A binder for this site on the cyanobacterial biotin--[biotin carboxyl-carrier protein] ligase faces a mixed surface, where helices and loops set aromatic and aliphatic side chains among acidic and basic ones. It has to cover the greasy parts without stranding a charge or polar group away from water. All structures and binding effects described here are computed, and none has been measured.

The target sequence: MPLDPFSSAGFGSSCLPSWLRWVESCSSTNTWAMQRDNLHHGEVVFTRQQTAGRGQHGRTWYAPPGVLTASFVLDRLHSSQLPGLSLTAGLAVIYAVQDLLPNLSSKLWLKWSNDVLIEERKLAGILCEAASRGSHTRVVVGIGLNRCADFTQAGLDPDLVNNAVSLYQVSESVPEELALLERLRHYLLQVSDVCQRDGIAALIPQLRDRDFLYSRPVTIELAGEQISGQAIGIDTCGRLLVQLQAEVKALVSGRVVWWGDKRVSSVAD

The starting binder, a nanobody: QVQLQESGGGLVQAGGSLRLSCAASGSSLSSRDVTWYRQAPGKQREWVATMRYGLDNRYASSVEGRFTLSRDNAKNTVYLQMNSLKPEDTAVYYCNLIERGKDYWGQGTQVTVSS

Here is the predicted structure of the unmutated complex.
């Protein structure tokens, strides 16, 4: 009998951890978490049915069946500590997946600014949002992690088939949703604590070590313009450094629309 | 260039102890994640333990409670203390570092646990 990748017996209300807010359906777990005053630091909003998921810069996030979709409340960060948060959240995703699937450890990468990859294909996307709440800042880290979505099925968008991957496709053992949520929460709280005490600079060595774009030619789309050059790393503030012919640009945001091999390609220009 | 060298392996009786070392040159280990793997003959390489900077160290369930990670920043070395060794711990042990997008592996050190 084949395992149903969506077969999680209904969570009885008494079986859920106190930190988990299961929502049957919502437009976006980030939106749901941002609108509620009764959520606290370390609580997690989870749904299996997100109808209008959001990505960075107004993009749509598609969450087909089998994408783990959750938002993590981190209310102990000051607004000055938010730059680079999506990268540190990406590190938390890597650590959570390593704990549950340690054979993937050497294949997990951060692609600036908000993607986690297995090899060259997107495993997870991250969207961090924040708003003032009196003397505190509500911070919500939204994560879409491809747990058991089958991107090899006929009829899917060719870009998804070629550029996305799920844990189901690369591992015989697929972690349970609750196990993933618990490990993600665990590491998000830990990276949040480090950032609160010491700033993102304390995690920059780990971020740089996982930097997928390092030493690759890249093209970044920002504000309707394209910037092409060599990615030469992430600075101490989490900005992507791109070496152009005459200067280095430090980018706070942007969409990576193309990257090449670390070898110089004659086709790139 | 980053180079890793494991040492401290050997032959030991079941119940014994060994301490493995992973020394690095060309890179500092003081703020980096360092991972130990092992590979027995005819088996796939398996994860053993990971030392993380500023976060929890992690151990495979088969070694948790028996193996302990530590580091000596002055010697640029990470240690794997292996206690209560069992014959199934017999393998070549490798340390691994990912630095700026590249995997670095040592040559490995043999651990043999006799019954």
């Amino acid at each position: 009998m084949p395992l149903d990748p969506f077969s999680s017996a209904g969570f009885g209300s008494s079986c859920l951890p106190s930190w988990l807010r299961w929502v049957e359906s919502c437009s976006s777990t980030n939106t749901w978490a941002m609108q509620r005053d009764n959520l606290h630091h370390g609580e997690v909003v989870f749904t299996r049915q997100q109808t209008a998921g959001r990505g960075q810069h107004g993009r749509t996030w598609y969450a087909p069946p089998g994408v783990l979709t959750a938002s993590f409340v981190l209310d102990r960060l000051h607004s000055s500590q938010l730059p680079g948060l999506s990268l540190t959240a990406g590190l938390a995703v890597i650590y959570a997946v390593q704990d549950l699937l340690p054979n993937l450890s050497s294949k997990l990468w951060l692609k600036w600014s908000n993607d986690v990859l297995i090899e060259e294909r997107k495993l997870a996307g991250i969207l961090c949002e924040a708003a003032s709440r009196g003397s505190h800042t509500r911070v919500v880290v939204g994560i879409g992690l491809n747990r058991c979505a089958d991107f090899t099925q006929a009829g899917l968008d060719p870009d998804l088939v070629n550029n996305a991957v799920s844990l189901y496709q690369v591992s015989e053992s697929v972690p349970e949703e609750l196990a993933l949520l618990e490990r993600l929460r665990h590491y998000l709280l830990q990276v949040s604590d480090v950032c609160q005490r010491d700033g993102i600079a304390a995690l920059i060595p780990q971020l740089r070590d996982r930097d997928f774009l390092y030493s690759r030619p890249v093209t970044i789309e920002l504000a309707g313009e394209q910037i092409s050059g060599q990615a030469i790393g992430i600075d101490t503030c989490g900005r992507l450094l791109v070496q152009l012919q005459a200067e280095v640009k430090a980018l706070v945001s942007g969409r990576v629309v193309w990257w090449g091999d670390k070898r110089v390609s004659s086709v790139a220009d | 260039q980053v180079q890793l060298q494991e040492s401290g392996g050997g032959l030991v009786q079941a119940g014994g102890s060994l301490r493995l070392s992973c020394a690095a040159s060309g890179s500092s280990l003081s703020s980096r994640d360092v991972t130990w793997y092992r590979q027995a003959p005819g088996k796939q390489r398996e994860w053993v333990a990971t030392m993380r900077y500023g976060l929890d160290n992690r151990y495979a369930s088969s070694v948790e409670g028996r193996f302990t990670l530590s580091r000596d920043n002055a010697k640029n070395t990470v240690y794997l203390q292996m206690n209560s060794l069992k014959p199934e711990d017999t393998a070549v042990y490798y340390c691994n570092l990912i630095e700026r997008g590249k995997d670095y592996w040592g040559q490995g050190t043999q651990v043999t646990v006799s019954s």

Residues are numbered sequentially along each chain, without an antibody numbering scheme. Every swap is in the binder, and each mutant is compared with the parent, the best design so far.

Q: In CDR2, Asp56 hydrogen-bonds to the target's His186 and Gln190. In CDR3, Gly101 makes a backbone-to-backbone hydrogen bond with the target's Asp209. What do D56R and G101A do together?

A: Computed binding goes down sharply, and the mutant cannot be placed reliably on the target. Reversing a charge may spoil the CDR2 bonds, or alanine may disfavor a backbone shape that glycine allows. Neither swap can be blamed individually.

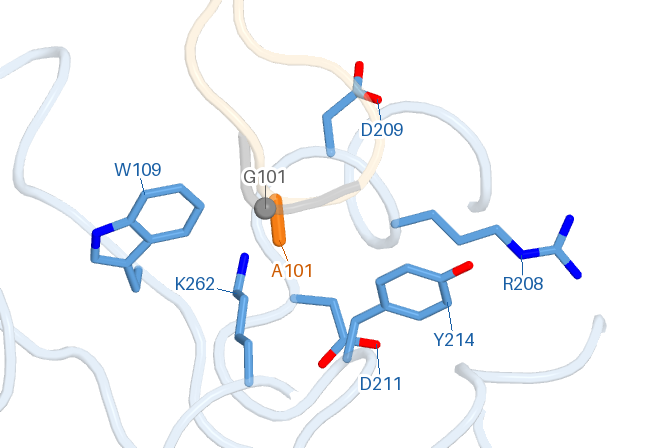
G101A near the target's Asp209 and Tyr214, with the old side chain gray, the new one orange and target residues blue. Throughout, dashed lines are the polar contacts of just the one model drawn; the text counts only contacts that most of the models share.

Q: CDR2's Arg52 lies against the target's Tyr95, forms a salt bridge with Asp99 and hydrogen-bonds to Gln98 and Tyr187. CDR3's Ile98 rests on the target's Trp109. How does R52G with I98D fare?

A: The predicted effect is strongly negative, with no trustworthy pose. Glycine cannot make the salt bridge, and aspartate brings a charge to a hydrophobic contact, so either could be responsible.

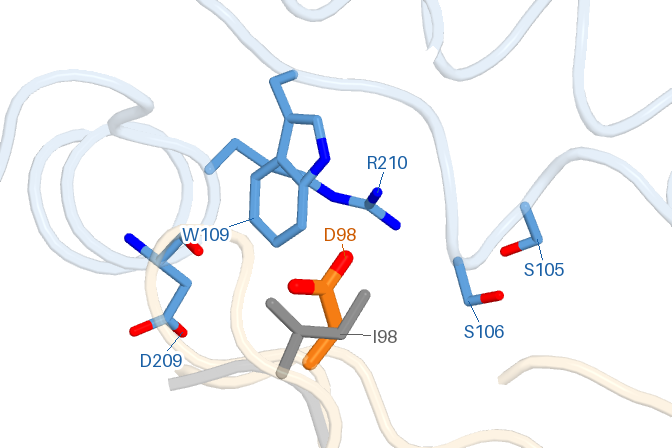
I98D laid onto the parent's pose, near the target's Trp109 and Asp209.

Q: Leu55 in CDR2 touches the target's Tyr95, Tyr187 and Gln190. What happens when L55H is combined with G101W, at the glycine bonded to the target's Asp209?

A: Predicted binding is greatly reduced, and the binder's placement is uncertain. Histidine may be too polar for this patch, or tryptophan too bulky for the CDR3 loop.

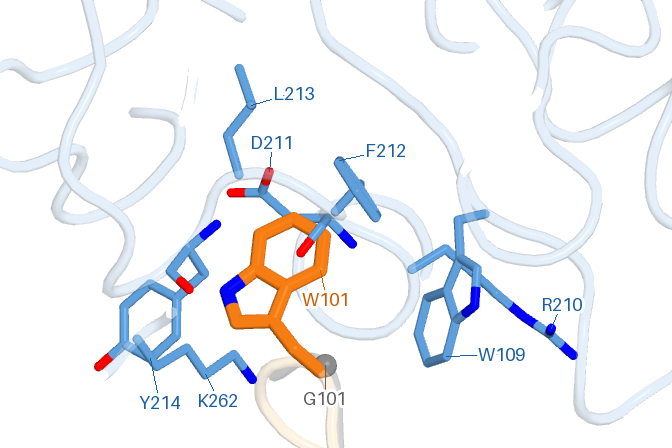
G101W laid onto the parent's pose, near the target's Trp109, Asp211 and Tyr214.

Q: Arg52 pairs with the target's Asp99, while its neighbor Tyr53 only grazes the target's Ala202 and Gln206. What comes of R52K and Y53F?

A: Predicted binding is essentially unchanged, and the parent stays. Lys52 keeps the salt bridge, the Tyr95 contact and the Tyr187 hydrogen bond, though not the bond to Gln98. Phe53 settles against the target's Gln206. A long, positive side chain seems sufficient at position 52.

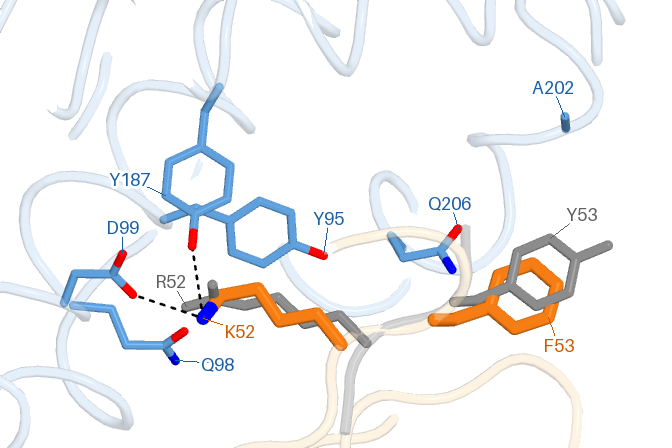
R52K and Y53F with the target's Tyr95, Asp99, Tyr187 and Gln206.

Q: CDR1's Arg32 forms a salt bridge with the target's Asp209, which Gly101 also bonds. Tyr53 skims the target's Gln206, and Ile98 meets its Trp109. What about R32L, Y53M, I98V and G101N together?

A: The set is predicted to weaken binding greatly, and no dependable pose emerges. Disturbing both partners of Asp209 is a plausible cause. Each Gly101 replacement has accompanied a large loss, although always alongside other swaps.

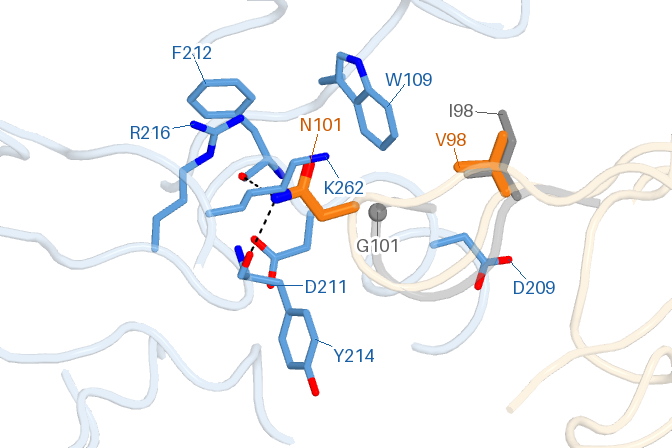
G101N and I98V near the target's Trp109, Asp209 and Tyr214.

Q: What does R52A do alone, shortening the side chain that reaches the target's Tyr95, Gln98, Asp99 and Tyr187?

A: Computed binding goes down. Ala52 only brushes the target's Tyr95 and Gln206, and the salt bridge is gone. Nearby contacts rearrange, with the binder's Leu55 trading Tyr187 for Val191 and Asp56 losing its hydrogen bond to His186. Since lysine is tolerated, reach and positive charge probably matter here.

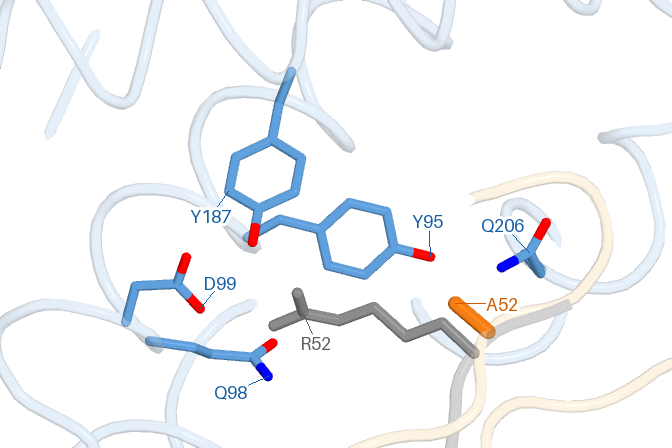
R52A with the target's Tyr95, Gln98, Asp99 and Tyr187.

Q: Arg100 in CDR3 leans on the target's Tyr214 and hydrogen-bonds through its backbone to Asp209. What is the effect of R100Y?

A: The predicted effect is negative. Tyr100 retains both interactions and also touches the target's Arg208, so the contacts do not explain the loss.

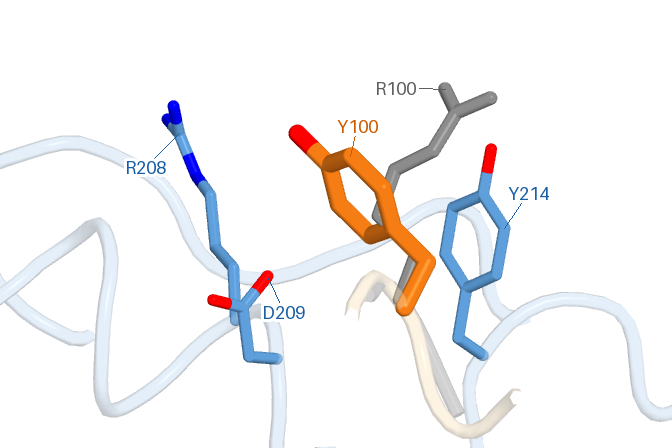
R100Y beside the target's Arg208, Asp209 and Tyr214.

Q: Leu55 sits against the target's Tyr95, Tyr187 and Gln190, and CDR3's Glu99 has only a glancing contact with the target's Asp209. How do L55F and E99V fare?

A: Predicted binding is improved, and this mutant becomes the parent. Phe55 keeps leucine's partners and extends to the target's Leu91, Val191 and Leu203, while Val99 remains peripheral. The backbone hydrogen bond to the target's Gln206 passes from Ser31 to Tyr53. The ring probably fills the hydrophobic patch more fully, but removing an acid near Asp209 may also help.

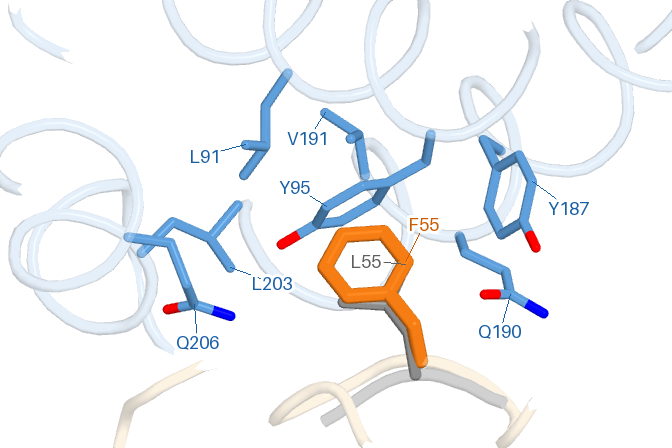
L55F among the target's Leu91, Tyr95, Tyr187, Val191 and Leu203.

Q: In this parent, Ile98 lies against the target's Asp209. What does its isomer do in I98L?

A: The swap is predicted to strengthen binding and is carried forward. Leu98 touches the target's Arg210 as well as Asp209. Branching farther from the backbone may suit this particular pose.

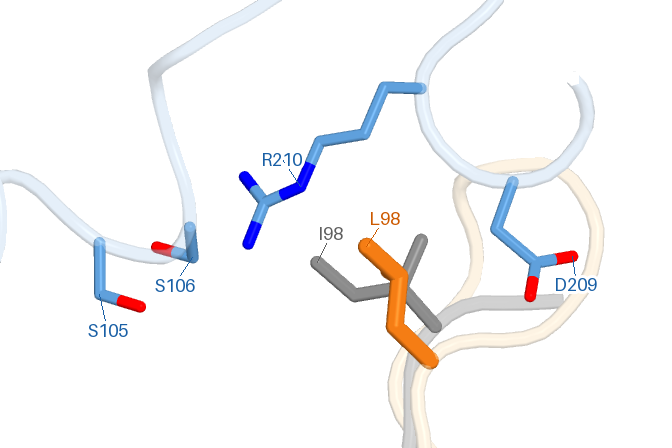
I98L with the target's Ser106, Asp209 and Arg210.

Q: Ser31 in CDR1 contacts the target's Pro205, and Lys102 in CDR3 has no lasting partner. What follows from S31M and K102R?

A: Computed binding holds about level, so neither swap is kept. Met31 still meets just Pro205, and Arg102 finds no stable contact. The larger side chains apparently have nothing more to grip.

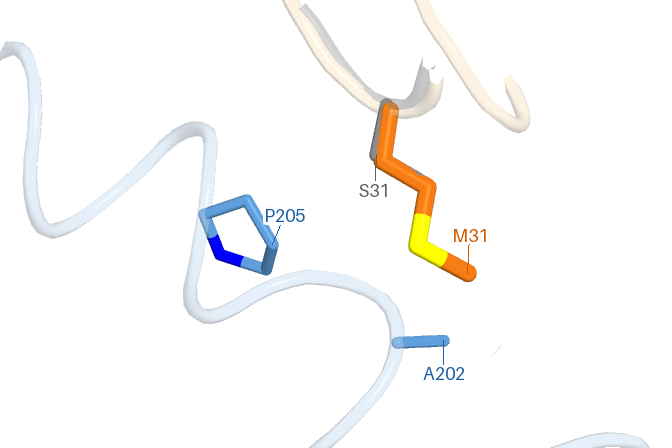
S31M near the target's Ala202 and Pro205.

Q: CDR2's Gly54 skirts the target's Gln190 and Val194. Leu98 touches its Asp209 and Arg210, Val99 grazes Asp209, and Lys102 is unengaged. What do G54L, L98I, V99N and K102R do?

A: Computed binding goes up, and all four swaps enter the parent. The pose shifts. Leu54 nestles against the target's Leu203 and Gln206, Ile98 spans Ser106, Trp109, Asp209 and Arg210, and Arg102 reaches Lys262. Asn99 stays marginal. The binder's Ser31, Trp47 and Gly101 gain backbone hydrogen bonds to Gln206, Asn103 and Lys262, respectively.

Added hydrophobic cover may contribute, but no swap is isolated. The preference between leucine and isoleucine at position 98 may depend on the pose.

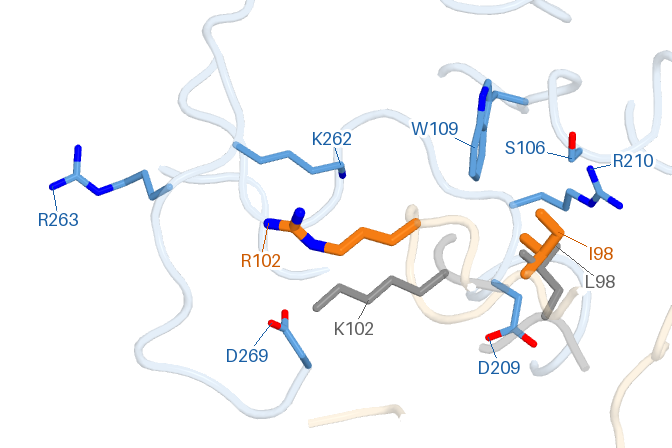
L98I and K102R with the target's Ser106, Trp109, Asp209, Arg210 and Lys262.

Q: In CDR1, Gly26 is at the fringe, near the target's Asp269, and Asp33 hydrogen-bonds to the target's Tyr95. What is the result of G26P with D33L?

A: Predicted binding is reduced. Pro26 has no regular partner, and Leu33 makes only faint contacts, without the hydrogen bond. The binder's Leu54 also comes away from Leu203 and Gln206. The missing bond is a likely cause, though proline could also constrain the loop.

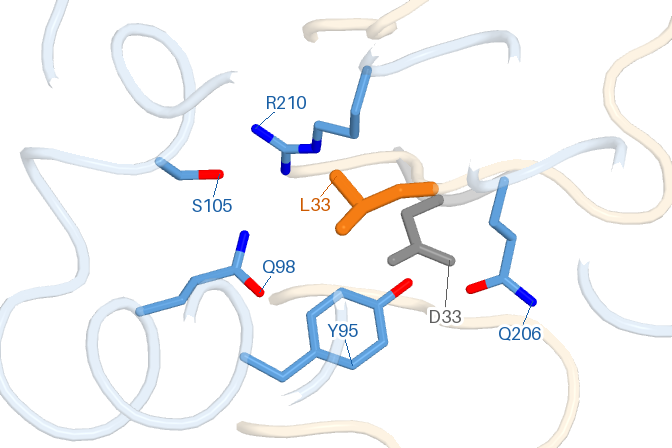
D33L near the target's Tyr95, Gln98, Ser105 and Arg210.

Q: Arg100 now hydrogen-bonds to the target's Tyr214 as well as lying against it, keeps its backbone bond to Asp209, and sits near the like-charged Arg208. What does R100S do?

A: The predicted effect is about neutral, and arginine stays. Ser100 preserves the backbone bond and the packing on Tyr214. Losing the hydrogen bond to Tyr214 may be offset by relief from charge repulsion.

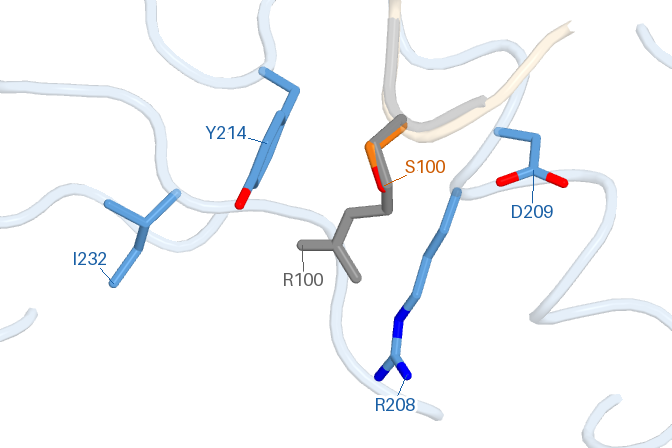
R100S beside the target's Arg208, Asp209 and Tyr214.

Q: CDR1's Thr35 just reaches the target's Ser105, and CDR3's Asp103 brushes its Ser106 and Trp109. How do T35I and D103I fare?

A: Predicted binding hardly moves, leaving the parent in place. Ile35 packs against Ser105 and Ile103 against Trp109, while the binder's Tyr37 gains hydrogen bonding to Ser106. Why these additions bring no benefit is unclear.

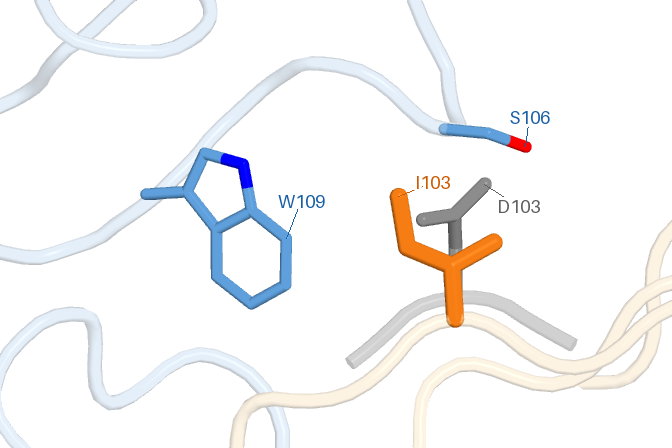
D103I near the target's Ser106 and Trp109.

Q: Asp33 bonds to the target's Tyr95, and Leu54 covers its Leu203 and Gln206. In CDR3, Asn96 grazes the target's Ser106, and Ile98 lies among Ser106, Trp109, Asp209 and Arg210. What happens with D33M, L54T, N96Y and I98E?

A: The predicted effect is severely negative, with no credible pose. As with I98D, an acid replaces a hydrophobic residue near Trp109 and Asp209, which may be costly. The other three swaps could share the blame.

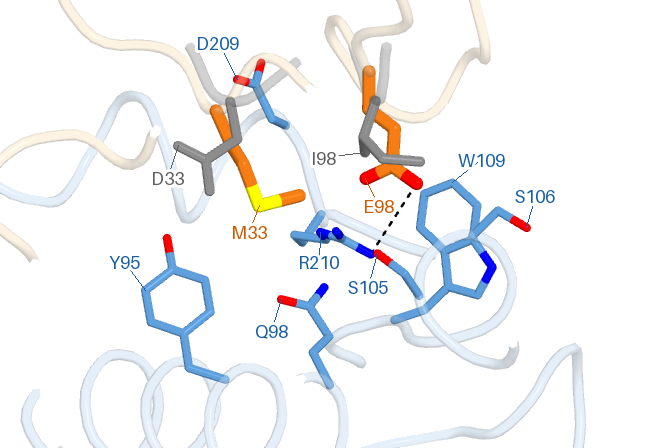
I98E and D33M near the target's Tyr95, Trp109, Asp209 and Arg210.

Q: Tyr53 has only a light contact with the target's Gln206. What does Y53V do?

A: Computed binding stays much the same, and tyrosine is retained. Val53 touches Gln206 just as lightly, suggesting that the ring contributes little.

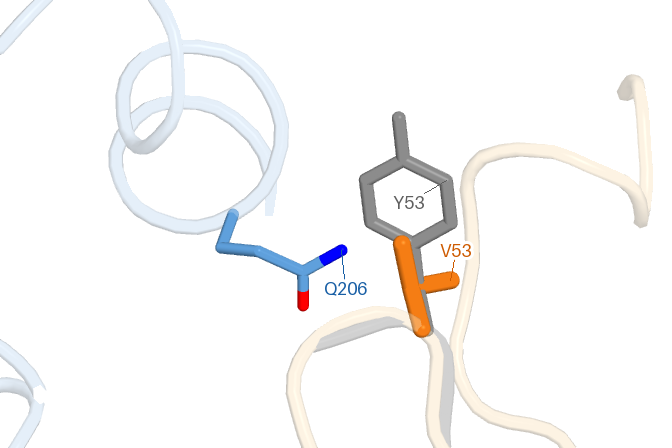
Y53V next to the target's Gln206.

Q: What does D33L do by itself, at the aspartate that hydrogen-bonds to the target's Tyr95?

A: It is predicted to weaken binding. Leu33 merely skims the target's Tyr95, Gln98, Ser105 and Arg210, and the binder's Leu54 again loses Leu203 and Gln206. G26P is therefore not needed for a loss. Asp33's bond to the tyrosine hydroxyl probably helps hold the pose.

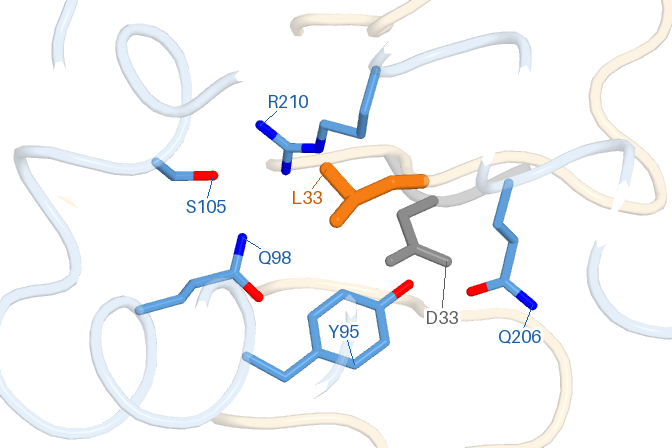
D33L alone, with the target's Tyr95, Gln98, Ser105 and Arg210.

The best design overall carries G54L, L55F, E99N and K102R, with position 98 back at isoleucine. Its interface is modelled with confidence, and its predicted binding is far better than that of the starting nanobody.

Its sequence: QVQLQESGGGLVQAGGSLRLSCAASGSSLSSRDVTWYRQAPGKQREWVATMRYLFDNRYASSVEGRFTLSRDNAKNTVYLQMNSLKPEDTAVYYCNLINRGRDYWGQGTQVTVSS

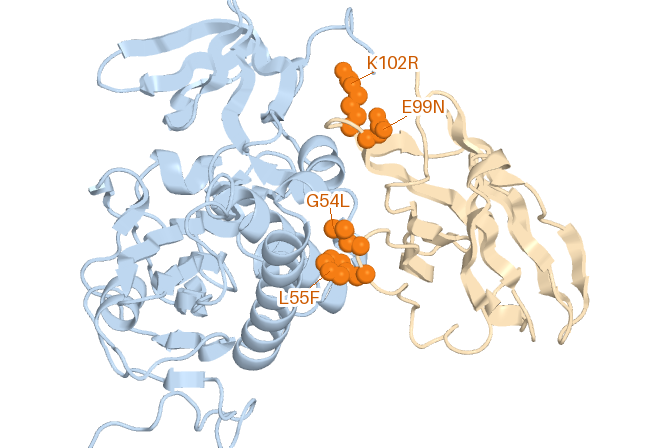
The final complex, with the target pale blue, the binder pale orange and side chains that differ from the start as orange spheres.

For this target, the predictions favor hydrophobic cover framed by specific polar bonds. In CDR2, they favor phenylalanine at 55 against the target's Tyr95 and Tyr187, and leucine at 54 against Leu203, although both arrive with other swaps. Position 52 needs a long, positive side chain for the target's Asp99, which the binder's Arg58 also engages. Position 33 does better with aspartate, bonded to Tyr95, than with leucine. Position 98 suits leucine or isoleucine, and the binder's Arg32 and the backbones of residues 100 and 101 hold the target's Asp209.

The predictions argue against shortening Arg52 to alanine or placing tyrosine at 100. Less certainly, because the swaps come in groups, they discourage an acid at 98 and any replacement of Gly101. Position 53 tolerates some variety, and extra hydrophobic bulk at 31, 35 or 103 brings no predicted gain in the combinations tried.